# Reading a nanobody interface, one substitution at a time

The target is the UPF0235 protein ADL15_42155, or possibly one domain of it, and the binder is a 125-residue nanobody. The site spans several strands of the target, a neighbouring loop and one face of a helix, which the nanobody approaches mainly through CDR1 and CDR3.

Target sequence: MAKRDVPSGVSVPVRVRPGAGRTRVGGRYAGPHGPALIVAVGAPAVDGRATEAVRRALAEALGVRAAVVALRIGATSRDKVFTVDAPAGDLESRLAGLLGD

Starting nanobody: QVQLQESGGGLVQAGGSLRLSCAASGHTDLIPGMGWFRQAPGKEREFVGAISRSGGRTSYADSVKDRFTISRDNAKNTVYLEMNNLKPEDTAVYYCAAVIFSLVNLGREENYGYWGQGTQVTVSS

Folding the sequences together gives this model.
Amino acid sequence: MAKRDVPSGVSVPVRVRPGAGRTRVGGRYAGPHGPALIVAVGAPAVDGRATEAVRRALAEALGVRAAVVALRIGATSRDKVFTVDAPAGDLESRLAGLLGD
Amino acid sequence: QVQLQESGGGLVQAGGSLRLSCAASGHTDLIPGMGWFRQAPGKEREFVGAISRSGGRTSYADSVKDRFTISRDNAKNTVYLEMNNLKPEDTAVYYCAAVIFSLVNLGREENYGYWGQGTQVTVSS
Repeated sequence: MAKRDVPSGVSVPVRVRPGAGRTRVGGRYAGPHGPALIVAVGAPAVDGRATEAVRRALAEALGVRAAVVALRIGATSRDKVFTVDAPAGDLESRLAGLLGD
Repeated sequence: QVQLQESGGGLVQAGGSLRLSCAASGHTDLIPGMGWFRQAPGKEREFVGAISRSGGRTSYADSVKDRFTISRDNAKNTVYLEMNNLKPEDTAVYYCAAVIFSLVNLGREENYGYWGQGTQVTVSS
């Protein structure tokens, strides 16, 4: 079987907090995919709007273009997994800081 | 979303060898590292060893270093635990596990989001 392209970046499990008063990225949640980064967004948890808001918020917090952030798991769940197609070395300290490490 | 299945457990004499396999399926491209843990009756589950996706970084618990080897076959999405010079104290249920969050410590049980069902290894004296 031919291999499909594998993302070169990092995998980031996320716990979404929809309907927040402010967008915020930070904190650690013990979720079904292991440790997850908490992302609070104002968008409601309907019709993919929270997903798009989370994708953009994650991109901004990591200092990357939204285009390199993709949802991989959890389209209809508050427990999502994104990939970030950027070198892991560029993201390591930012992710550690956001997780409260 | 990610499923892990261990195989290769069984009964073996002390001093013998056994090779465990862990086949991953689902979103295997999201897994930056996999590890082996074990739990003996009445004891807490403990770290055995781990391997990065590239295979270039491995780590082992002190109690199994020099006797156990972890390797991987990326084409089969399978990680192996080769156990040599087995001792009765190696008797346990062995679990394969996978992290999703990149850049986490592979030696910490709480960083693993997906777990296999376990395979029994029994070492007779």

Every structure and every change in binding described here comes from computation, not experiment. Residues are numbered sequentially along each chain, without an antibody numbering scheme. Each round makes one substitution in the parent sequence, the best design up to that point.

## Round 1: Ile100→Phe

Problem: The binder's Ile100, in CDR3, rests against the target's Pro13 and Val81. What does an aromatic ring do here?

Solution: The variant underperforms in silico by a wide margin. Phe100 only grazes the target's Ser11, Pro13, His33 and Ile73, although the binder's Val104 now meets target Pro35. The flat ring probably cannot settle where the compact, branched side chain fits.

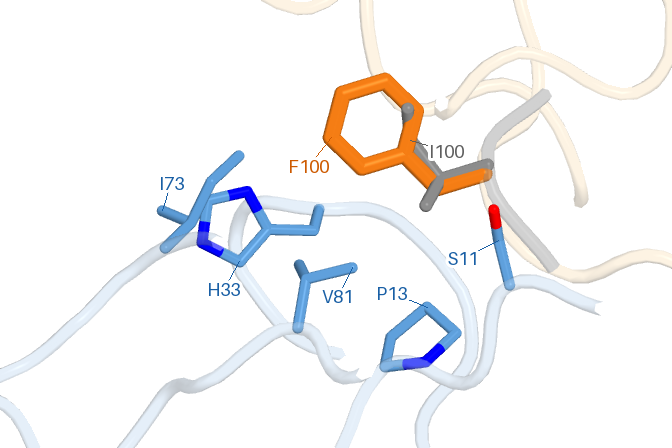
Ile100→Phe near the target's Pro13, Ile73 and Val81, with the old side chain gray, the new one orange and target residues blue. These views use one predicted model apiece and draw its polar contacts as dashes; the description keeps to bonds found in a majority of the models.

## Round 2: Leu103→Lys

Problem: The binder's Leu103, in CDR3, lies against Glu92 of the target helix. How does a positive charge fare beside that acid?

Solution: It is predicted to be deleterious. Lys103 touches Glu92 without forming a salt bridge. The binder's Ser102 gains a hydrogen bond to Glu92 and its Ile100 meets target Ser11, but CDR3 loses contact with target Val10, Ala36 and Val81. The long side chain may displace the loop.

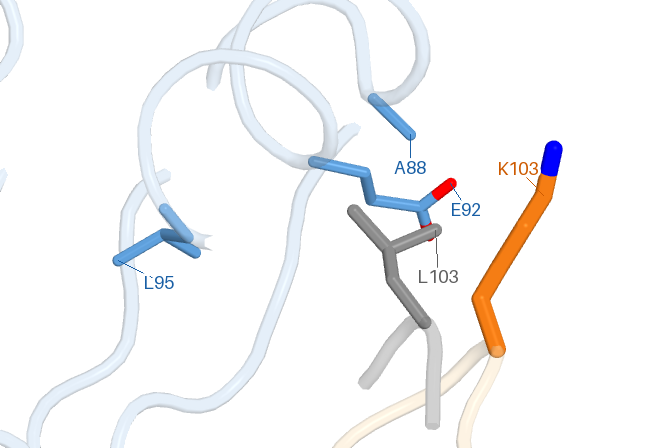
Leu103→Lys beside the target's Ala88, Glu92 and Leu95.

## Round 3: Asp29→Phe

Problem: The binder's Asp29, in CDR1, touches the target's Val6 and forms a salt bridge with its Arg72. Can phenylalanine take its place?

Solution: The result is a predicted loss. Phe29 leans on Arg72, while the salt bridge and the Val6 contact disappear. A greasy ring may find too little cover in these polar surroundings.

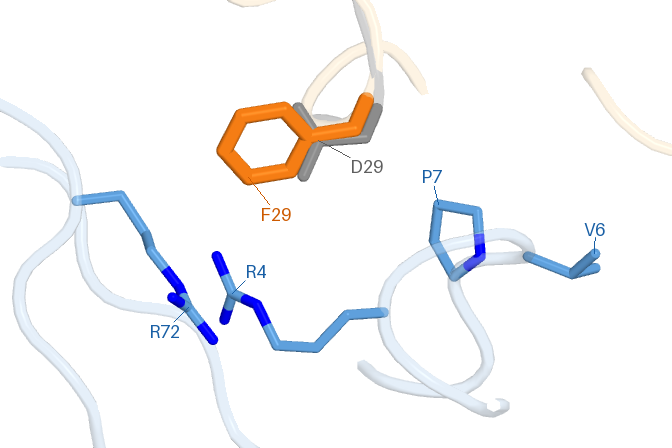
Asp29→Phe with the target's Arg4, Val6, Pro7 and Arg72.

## Round 4: Asp29→Tyr

Problem: The parent retains Asp29, paired with target Arg72 and touching Val6. What about a ring that carries a hydroxyl?

Solution: Tyrosine is also inferior to the parent by the score. It lies against Arg72 as phenylalanine does, and its hydroxyl finds no hydrogen bond to the target. A polar tip seemingly does not offset a largely nonpolar ring.

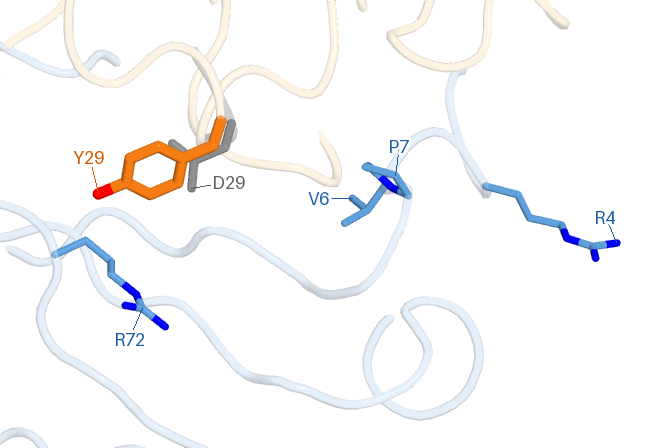
Asp29→Tyr with the target's Arg4, Val6, Pro7 and Arg72.

## Round 5: Asp29→Met

Problem: How does flexible methionine compare with the binder's Asp29 and its contacts to target Val6 and Arg72?

Solution: It is predicted to impair binding. Met29 leaves Arg72 for the target's Asp5 and Pro7, and the binder's Arg53 picks up Val6. These contacts near the target's N-terminus may be too superficial to shelter a hydrophobic side chain.

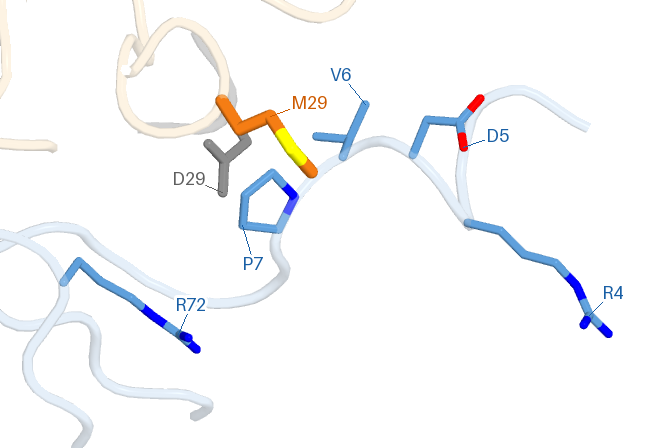
Asp29→Met among the target's Asp5, Val6, Pro7 and Arg72.

## Round 6: Pro32→Ser

Problem: The binder's Pro32, in CDR1, has no lasting contact with the target. Does replacing it with serine matter?

Solution: The variant outperforms the parent in silico, and Ser32 is carried forward. Serine makes no lasting contact either, and the binder's Ile100 loses target Val81, so contacts do not explain the gain. Removing proline's backbone constraint may let CDR1 settle more comfortably.

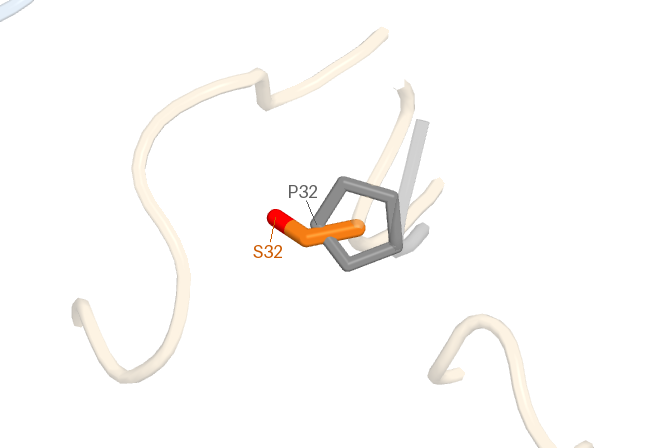
Pro32→Ser in the binder, with no target residue near enough to be drawn.

## Round 7: Gly113→His

Problem: The binder's Gly113, in CDR3, brushes the target loop of Pro32, His33 and Gly34. What follows if it becomes histidine?

Solution: A large predicted loss follows. Yet His113 touches target Pro32 and His33 and hydrogen-bonds to the Pro32 backbone, while the binder's Leu103 reaches target Ala96. The added contacts do not account for this outcome. Glycine may permit a backbone shape or close approach that a side chain hinders.

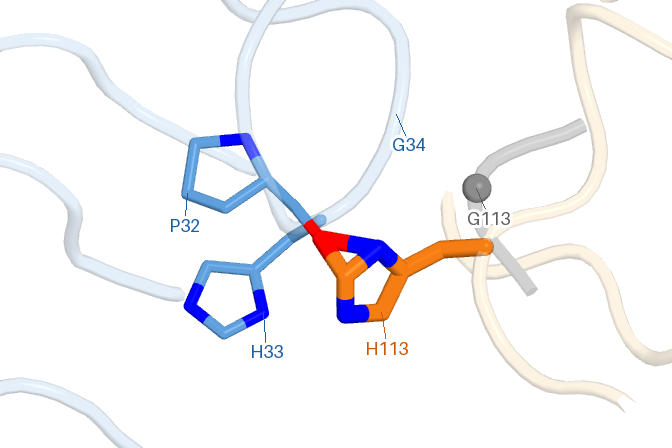
Gly113→His against the target's Pro32, His33 and Gly34.

## Round 8: Tyr114→Ser

Problem: The binder's Tyr114, in CDR3, both rests on and hydrogen-bonds to the target's His33. Is a smaller hydroxyl-bearing residue equivalent?

Solution: Serine is predicted to be strongly deleterious. The variant cannot be placed reliably on the target, so its contacts are unknown. Serine is presumably too short to carry a hydroxyl to where tyrosine holds it.

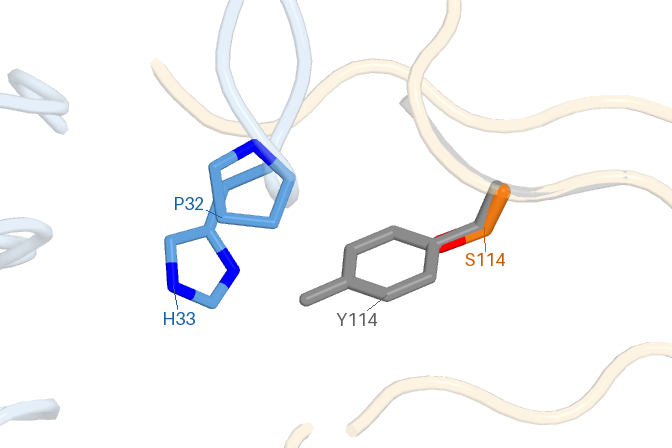
Tyr114→Ser near the target's Pro32 and His33, with the variant laid onto the earlier design's pose.

## Round 9: Ser102→Lys

Problem: The binder's Ser102, in CDR3, touches target Val10 and hydrogen-bonds to the backbone of target Ser11, including a backbone-to-backbone link. How does lysine do here?

Solution: It is far inferior by the score, and the modelled binding arrangement becomes uncertain. One possibility is that a charge is costly beside nonpolar Val10, where the two backbones pair.

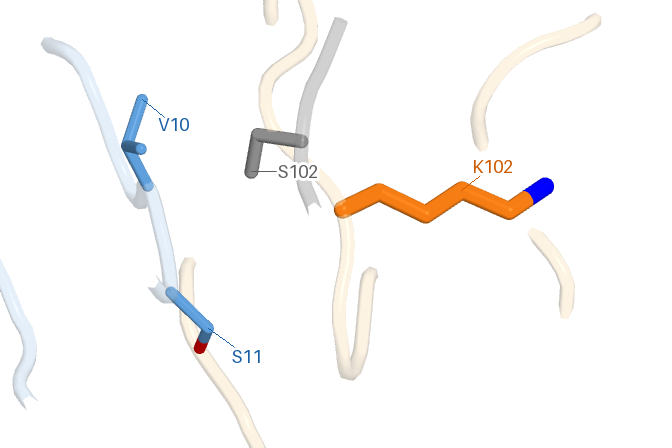
Ser102→Lys beside the target's Val10 and Ser11.

## Round 10: Leu30→Glu

Problem: The binder's Leu30, in CDR1, lies against target Arg72 and Ile73, and its backbone hydrogen-bonds to target Ser11. What does an acid do near that arginine?

Solution: Glutamate is predicted to impair binding severely, and no dependable pose emerges. Leucine probably covers a nonpolar patch formed by Ile73 and the carbon chain of Arg72, where a carboxylate would shed water for little return.

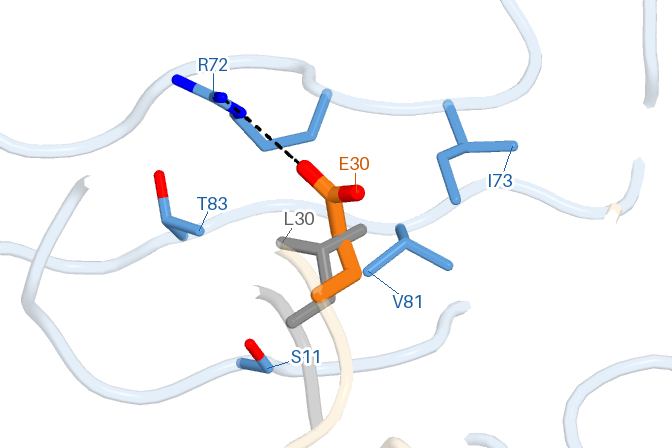
Leu30→Glu near the target's Ser11, Arg72, Ile73 and Val81.

## Round 11: Ser102→Tyr

Problem: The binder's Ser102 still pairs with target Ser11 and touches Val10. What happens with a large, uncharged ring?

Solution: The substitution is predicted to be neutral, and the parent stays. Tyr102 keeps the backbone pairing and the Val10 contact, trading serine's other hydrogen bond for contact with target Ala88 and Glu92. Bulk alone therefore seems unlikely to explain the lysine result.

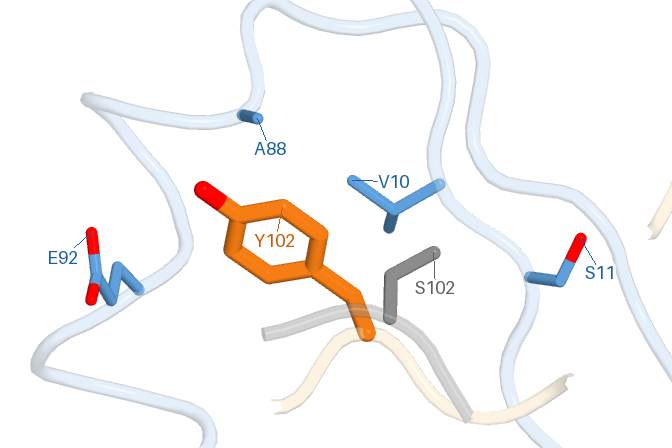
Ser102→Tyr with the target's Val10, Ser11, Ala88 and Glu92.

## Round 12: Asp29→Gln

Problem: In the current parent, the binder's Asp29 forms its salt bridge with target Arg72. How does a polar but uncharged side chain compare?

Solution: The two are about level in silico, and Asp29 is retained. Gln29 gives up the salt bridge and merely skims target Pro7, while the binder's Leu30 gains target Val81. Polarity may matter more here than the ion pair, though the hydrophobic variants were built on an earlier parent.

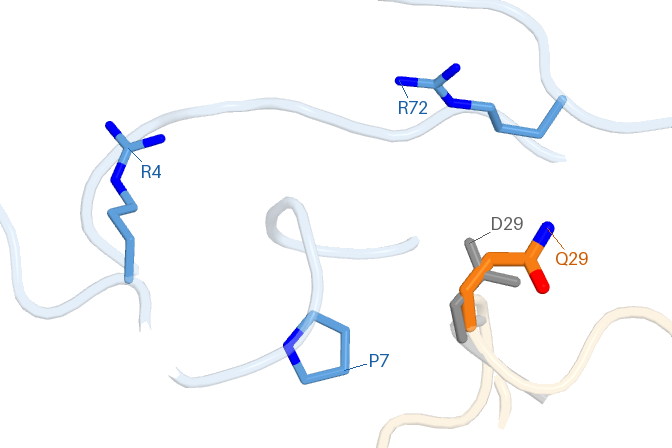
Asp29→Gln near the target's Arg4, Pro7 and Arg72.

## Round 13: Gly113→Asn

Problem: The binder's Gly113 skirts the target loop around His33. What does asparagine, smaller than histidine, do there?

Solution: It underperforms badly in silico. Asn113 touches target His33 and hydrogen-bonds to its backbone, and the binder's Leu30 gains target Val81. However, the binder's Tyr114 loses its hydrogen bond to His33, Phe101 leaves target Leu95, and Asn111 leaves target Pro35. Both substitutions at this position suggest that CDR3 sits best with glycine.

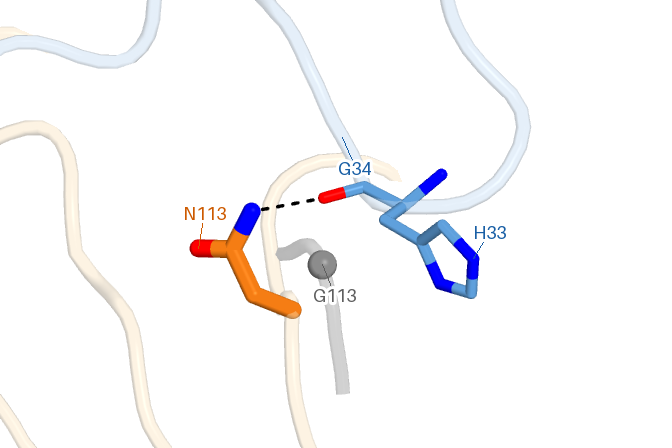
Gly113→Asn against the target's His33 and Gly34.

## Round 14: Phe101→Tyr

Problem: The binder's Phe101, in CDR3, nestles among the target's Val12, Pro13, Pro35, Ala36, Leu37, Leu95 and Leu99. What difference does a hydroxyl make?

Solution: The predicted loss is large. Tyr101 keeps only Pro13, Leu95 and Leu99, and the binder's Ser102 loses target Val10. The hydrophobic pocket apparently offers the hydroxyl no partner, so the ring likely sits less deeply.

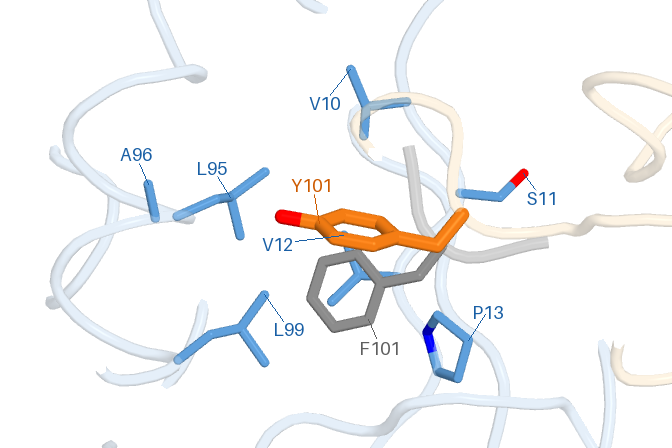
Phe101→Tyr among the target's Val12, Pro13, Leu95 and Leu99.

## Round 15: Tyr114→Phe

Problem: The binder's Tyr114 meets target His33 with both ring and hydroxyl. How does the ring fare alone?

Solution: Phenylalanine is predicted to be highly deleterious. It still rests on His33, but the hydrogen bond is gone. Taken with the serine result, this suggests that the position needs a hydroxyl held at the reach of a ring.

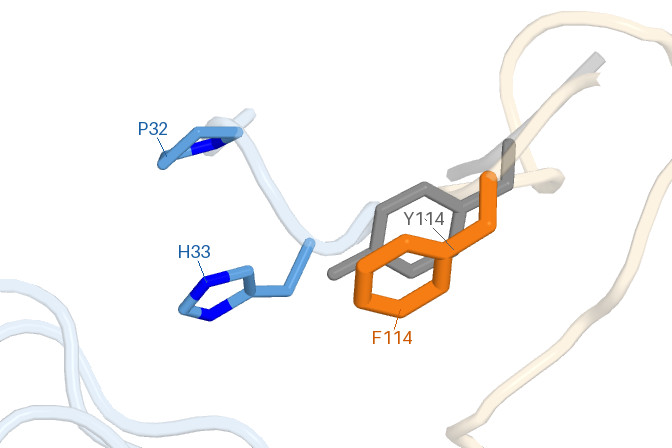
Tyr114→Phe beside the target's Pro32 and His33.

## Round 16: Leu103→Gly

Problem: The binder's Leu103 lies against target Glu92. What happens when its side chain is removed?

Solution: Glycine is predicted to improve binding and joins the parent sequence. Gly103 hardly reaches Glu92. The binder's Asn111 leaves target Pro35, while the backbone of its Glu110 gains a hydrogen bond to target Arg28. Less bulk or more flexibility may let CDR3 reseat, which also fits the loss with lysine.

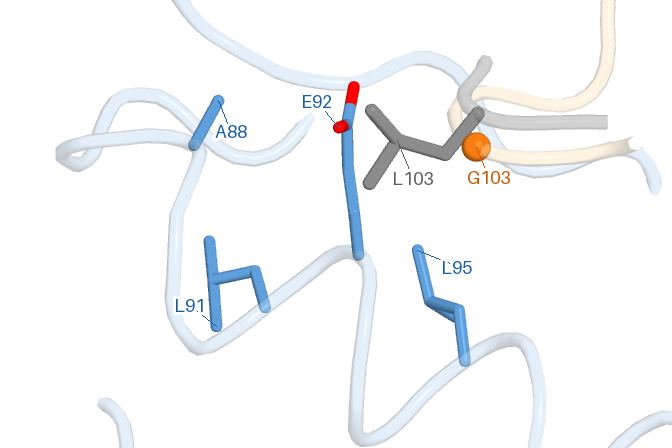
Leu103→Gly beside the target's Ala88, Leu91, Glu92 and Leu95.

## The resulting design

The best design overall carries Pro32→Ser and Leu103→Gly. It far outperforms the starting nanobody in silico, and its interface is modelled with confidence.

Final nanobody: QVQLQESGGGLVQAGGSLRLSCAASGHTDLISGMGWFRQAPGKEREFVGAISRSGGRTSYADSVKDRFTISRDNAKNTVYLEMNNLKPEDTAVYYCAAVIFSGVNLGREENYGYWGQGTQVTVSS

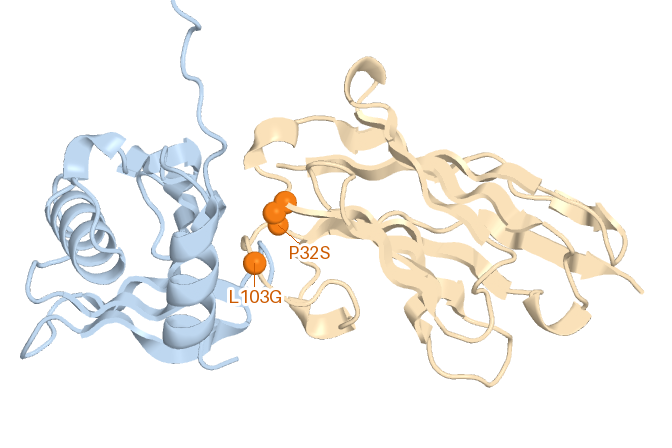
The whole final complex, with the target pale blue, the binder pale orange and the side chains that differ from the start as orange spheres.

## What this target wants

The predictions favor a hydrophobic core: binder Phe101 in the pocket between the target's Val12, Leu37, Leu95 and Leu99, branched Ile100 on target Pro13, and Leu30 on target Arg72 and Ile73. Around it, they favor backbone pairing with target Ser11 from binder position 102, where serine or tyrosine serves, and binder Tyr114 hydrogen-bonded to target His33. The binder's Glu110 and Asn111 also hydrogen-bond to target Arg28 in the final model, though neither is varied.

Elsewhere in the binder, the predictions prefer a polar residue at 29, serine over proline at 32, and glycine at 103 and 113. They disfavor glutamate at 30, lysine at 102 or 103, hydrophobic residues at 29, phenylalanine at 100, a hydroxyl at 101, and loss of either ring or hydroxyl at 114. Both predicted gains come from smaller residues that add no target contact of their own, so the shape of the loops deserves as much attention as what they touch.